User: The target is a bacterial phage-related protein.

Target sequence: MKRLPARFFRSANNVEPVKEWLKTLDREDCRIIGSDIKDVEFSFPIGLPLCRALSGYKDLWEIRSKITGGKIARVIFYISNGEMILLHGFIKKSQKTPKKEIDLAVKRQKEHQKYD

Starting minibinder: MKVIKLTDEEEEKMTDKLYSSENSRVARALMKAMHLYAQGEKDREEIRKEAIAGLDEEEQKLFLNIFDFQVEYFDEVLKLLEQ

Model: The structures and binding outcomes discussed here are all computer predictions, with nothing measured.

User: What does asparagine in place of Gln70, in the binder's fourth helix, do?

Model: It ranks higher than the start and becomes the best design so far. Like glutamine, the shorter amide rests against the target's Gly47 and Leu48 and hydrogen-bonds to the Leu48 backbone. The binder's Phe69 now also meets Leu48, which may reflect a snugger fit around that loop.

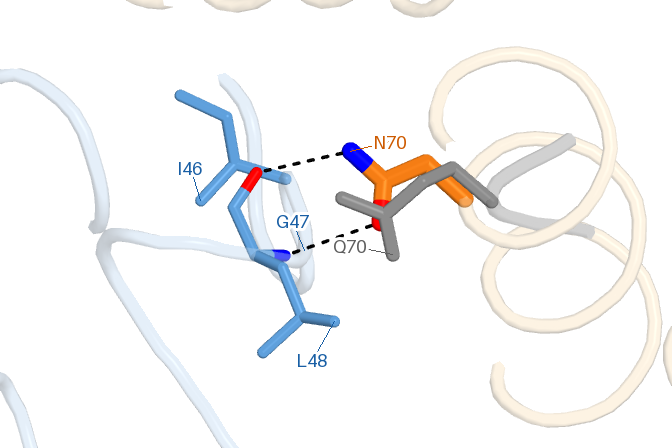
Gln70 to asparagine beside the target's Ile46, Gly47 and Leu48, with the old side chain gray, the new one orange and target residues blue. The close-ups each come from a single predicted structure, whose polar contacts are dashed; some don't hold up in repeat predictions, and the text doesn't count them.

User: Next, lysine in place of Glu11 in the first helix, with asparagine in place of Leu78 in the fourth?

Model: The pair is predicted to diminish binding, so it is dropped. Glu11's salt bridge with the target's Arg52 disappears, and lysine only grazes Leu48. Asn78 trades packing on the target's Pro45 for hydrogen bonds to Arg3 and the Phe44 backbone. Either loss could be responsible.

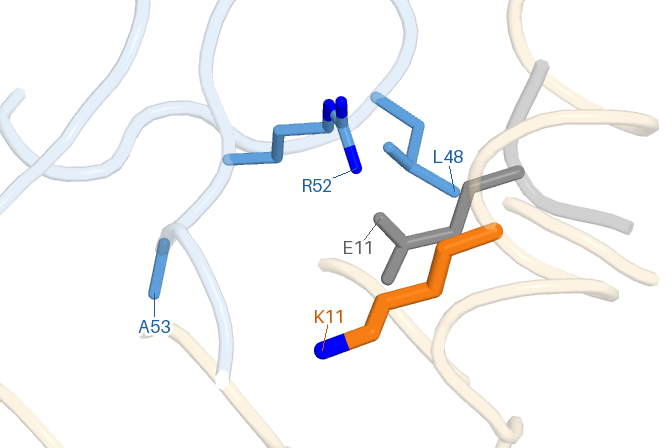
Glu11 to lysine, with the target's Leu48, Arg52 and Ala53.

User: How about serine in place of Glu12 in the first helix, and tyrosine in place of Leu30 in the second?

Model: This design ranks far lower, with no reliable bound arrangement predicted. Glu12 forms salt bridges with the target's Arg52, Arg64, Arg74 and Lys92, which neutral serine cannot make. Leu30 only brushes the target's Leu48, but the bulkier tyrosine may share the blame.

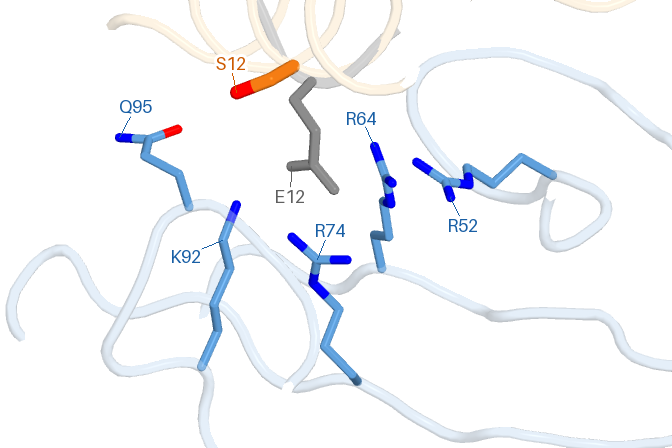
Glu12 to serine, overlaid on the earlier design's pose, with the target's Arg52, Arg64, Arg74, Lys92 and Gln95.

User: And asparagine in place of Asp8, in the first helix?

Model: The ranking is about level, so Asp8 stays. In the best design so far it scarcely reaches the target's Arg52 and Ser55. Asparagine leans on Ser55 and hydrogen-bonds to its backbone without evident benefit.

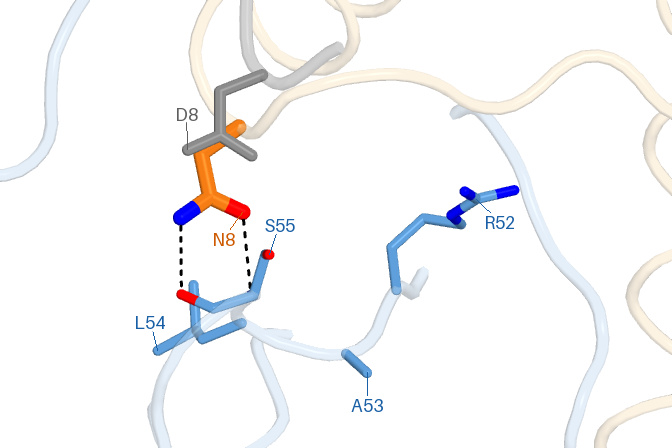
Asp8 to asparagine, with the target's Arg52, Ala53, Leu54 and Ser55.

User: What about aspartate in place of Glu12?

Model: It is computed to be neutral and is not adopted. The shorter acid keeps the same salt bridges and no longer sits near the target's like-charged Glu62. Side-chain length seems to matter little when the charge is preserved.

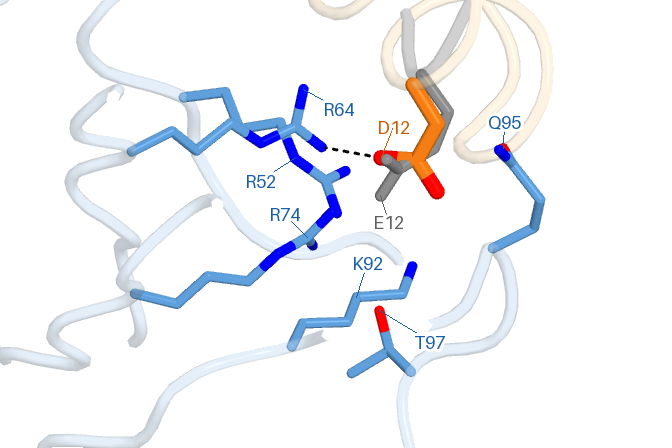
Glu12 to aspartate, with the target's Arg52, Arg64, Arg74, Lys92, Gln95 and Thr97.

User: And lysine in place of Glu12?

Model: That is far inferior by the score. The position loses its salt bridges, and lysine lies against the target's Gln95, probably repelled by the positive cluster. The binder's Glu11 picks up Arg64, but its Leu18, Tyr19 and Met31 each lose some packing.

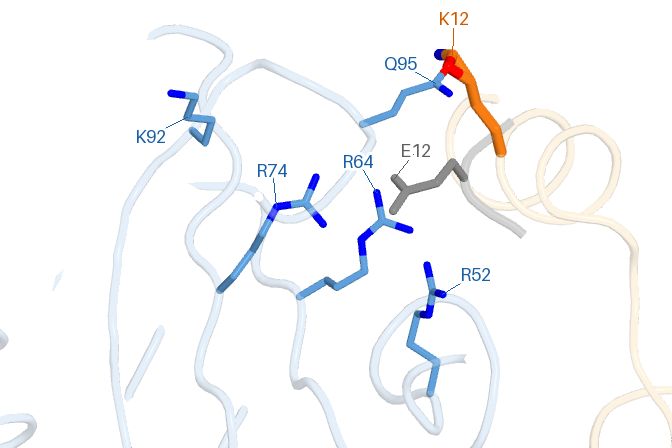
Glu12 to lysine, with the target's Arg52, Arg64, Arg74, Lys92 and Gln95.

User: What happens with phenylalanine in place of Leu6, in a binder loop, plus isoleucine in place of Glu12?

Model: The design ranks lower. Either residue at position 6 only skims the target's Leu48, while isoleucine gives up the salt bridges to rest on Gln95 and Lys96. Losing the acid is the likelier cause, though this pair does not isolate it.

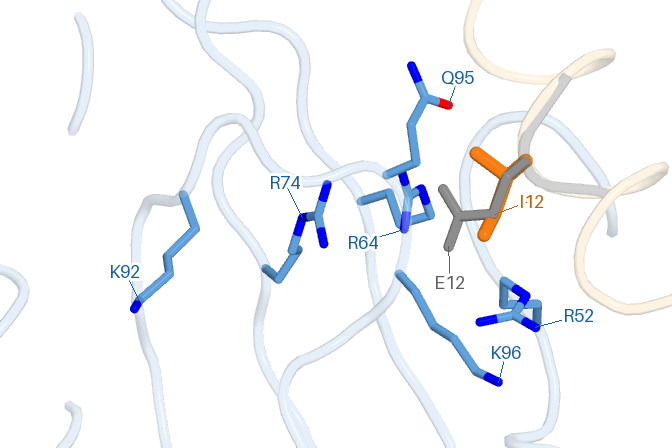
Glu12 to isoleucine, with the target's Arg52, Arg64, Arg74, Lys92, Gln95 and Lys96.

User: How does leucine in place of His35, in the second helix, fare?

Model: Predicted binding is essentially unchanged, and histidine stays. It hydrogen-bonds to the target's Asp39 and Ser43 and touches Ile46, whereas leucine settles against Phe42. New hydrogen bonds from the binder's Asp16 and Gln39 may help offset the lost ones.

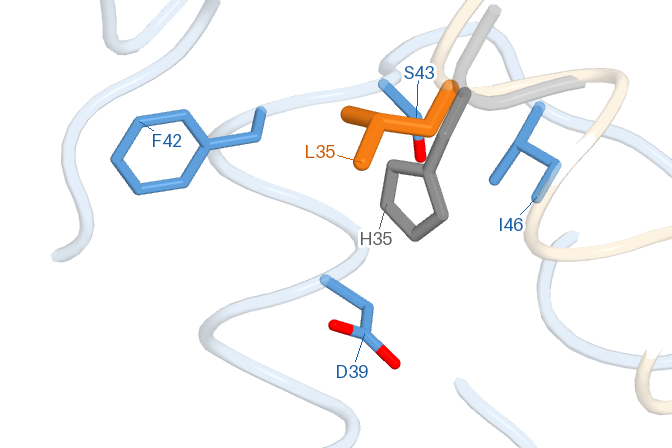
His35 to leucine, with the target's Asp39, Phe42, Ser43 and Ile46.

User: Suppose lysine in place of Glu11 comes with phenylalanine in place of Leu18, also in the first helix?

Model: The combination is computed to be highly unfavorable, and no dependable binding pose emerges. Lysine again removes the acid that pairs with the target's Arg52. Leu18 nestles against the target's Leu48 and Pro49, where a ring might not fit, but the effects cannot be separated.

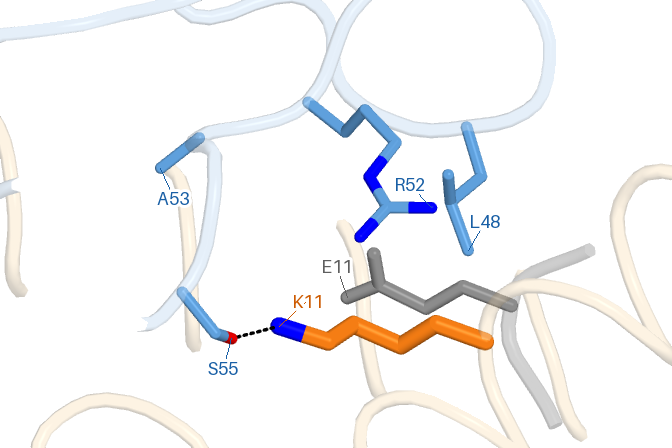
Glu11 to lysine, with the target's Leu48, Arg52, Ala53 and Ser55.

User: What about valine in place of Tyr19, in that same helix?

Model: It is predicted to diminish binding sharply. Tyrosine lies against the target's Pro49, Arg64 and Lys66 and hydrogen-bonds to the Arg64 backbone. Valine retains only the hydrogen bond from its own backbone to Lys66, and the binder's Glu12 loses Arg74. The ring's reach and hydroxyl appear to anchor this helix.

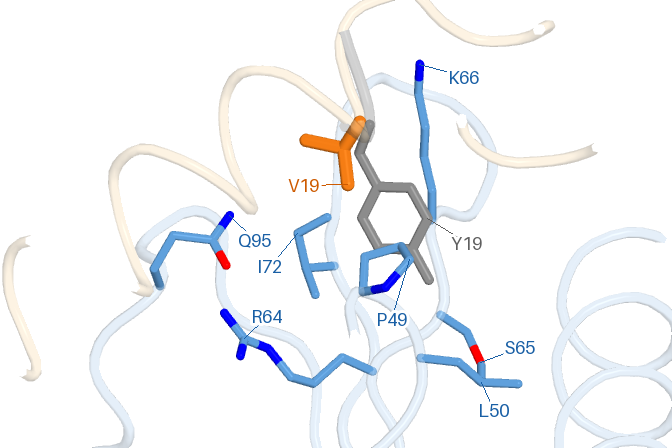
Tyr19 to valine, with the target's Pro49, Leu50, Arg64, Ser65, Lys66, Ile72 and Gln95.

User: Now lysine in place of His35 and serine in place of Ala38, both in the second helix?

Model: Together they are predicted to boost binding, and they join Asn70 in the best design so far. Lysine exchanges histidine's hydrogen bonds for a salt bridge with the target's Asp39. Serine keeps alanine's backbone hydrogen bond to the target's Arg3 and its contact with Ser43, and adds a hydrogen bond to Ser43. The pair plausibly serves both polar partners better, though neither mutation can be credited alone.

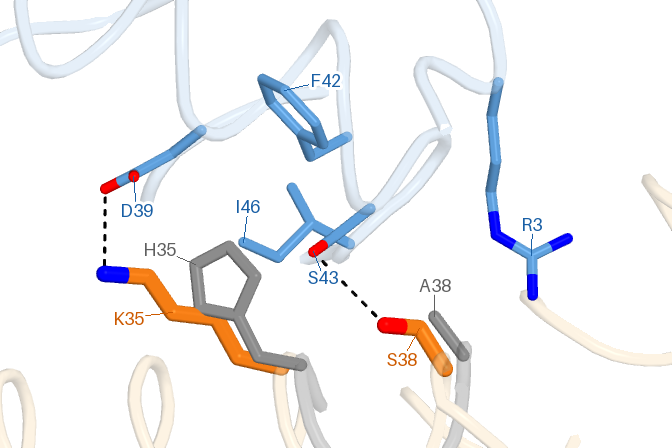
His35 to lysine and Ala38 to serine, with the target's Arg3, Asp39, Phe42, Ser43 and Ile46.

User: What does valine in place of Met14, in the first helix, do?

Model: It ranks about the same, so methionine remains. Both provide a nonpolar contact with the target's Leu48, which may be enough, although the binder's Leu18 loses touch with that residue.

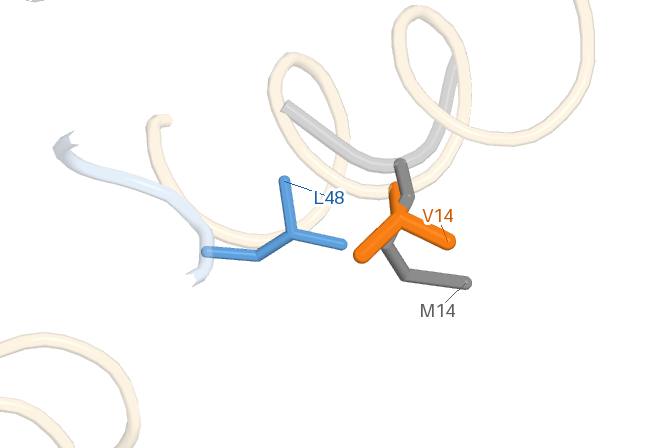
Met14 to valine, with the target's Leu48.

User: And threonine in place of Phe74, in the fourth helix?

Model: The score hardly moves, and Phe74 is kept. Its ring covers the target's Phe44 and Pro45, while threonine meets Pro45 and Ile46. The binder's Tyr73 also loses contact with Pro45 and Trp61. The contacts do not explain why this costs so little.

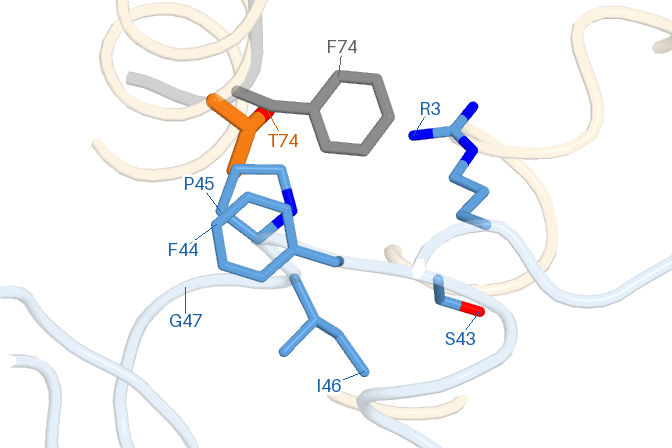
Phe74 to threonine, with the target's Arg3, Ser43, Phe44, Pro45, Ile46 and Gly47.

User: How about valine in place of Ile66, in the same helix?

Model: The mutation is computed to be neutral and is left out. Both side chains only just reach the target's Leu48, so trimming a carbon presumably changes little.

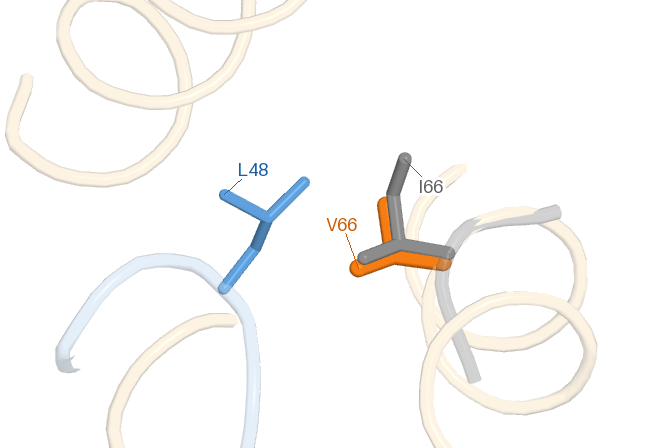
Ile66 to valine, with the target's Leu48.

User: And tyrosine in place of nearby Phe69?

Model: It is comparable by the score and is not carried forward. Either ring sits against the target's Leu48, and a new hydrogen bond from the binder's Asp8 to the Ser55 backbone brings no clear gain.

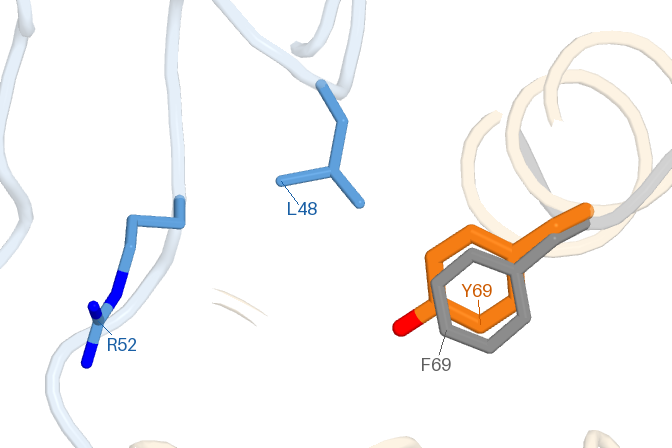
Phe69 to tyrosine, with the target's Leu48 and Arg52.

User: What about asparagine in place of both Asp8 and the second helix's Gln39?

Model: This ranks level with the best design so far, which stands. Asn8 keeps aspartate's contact with the target's Ser55 and again bonds to its backbone. Neither amide at binder position 39 engages the target consistently.

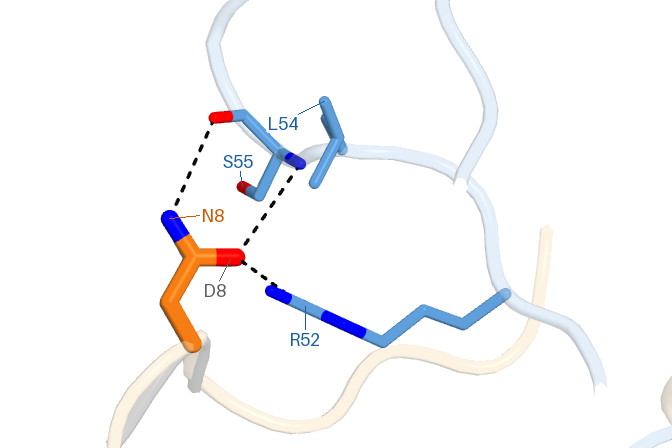
Asp8 to asparagine, with the target's Arg52, Leu54 and Ser55.

User: Which design comes out best overall?

Model: The one carrying Lys35, Ser38 and Asn70. It ranks far higher than the start, and its interface is predicted with confidence.

Final sequence: MKVIKLTDEEEEKMTDKLYSSENSRVARALMKAMKLYSQGEKDREEIRKEAIAGLDEEEQKLFLNIFDFNVEYFDEVLKLLEQ

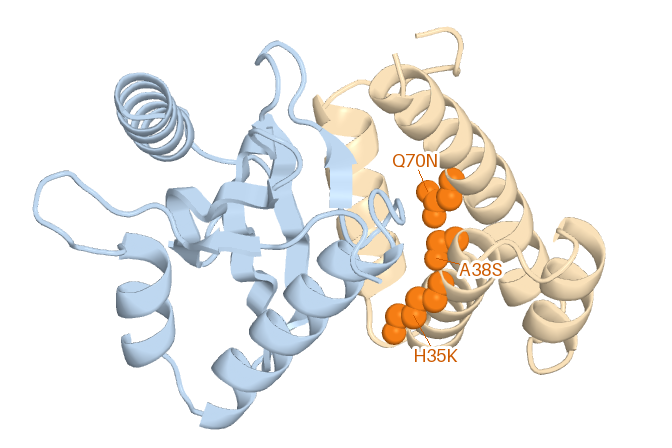
The final complex, with the target pale blue, the binder pale orange and side chains that differ from the start as orange spheres.

User: So what does this target want from a binder?

Model: The predictions favor an acid at binder position 12, either glutamate or aspartate, facing the target's Arg64, Arg74 and Lys92. They also favor Tyr19 stretching across the target's Pro49, Arg64 and Lys66. Glu11 seems worth keeping opposite Arg52, though it is only ever replaced alongside another mutation.

The target's stretch from Phe44 to Leu50 takes mostly nonpolar side chains, including the binder's Met14, Leu18, Met31, Phe69, Phe74 and Val77, with some latitude at 14, 69 and 74. A short amide at binder position 70 suits the Leu48 backbone, and Lys35 with Ser38 matches the target's Asp39 and Ser43.

The predictions argue most clearly against a positive charge at binder position 12 and a small side chain at 19. Designs with a neutral residue at 12 or lysine at 11 also rank lower, while the mutations tried at the peripheral positions 8, 39 and 66 offer no evident gain.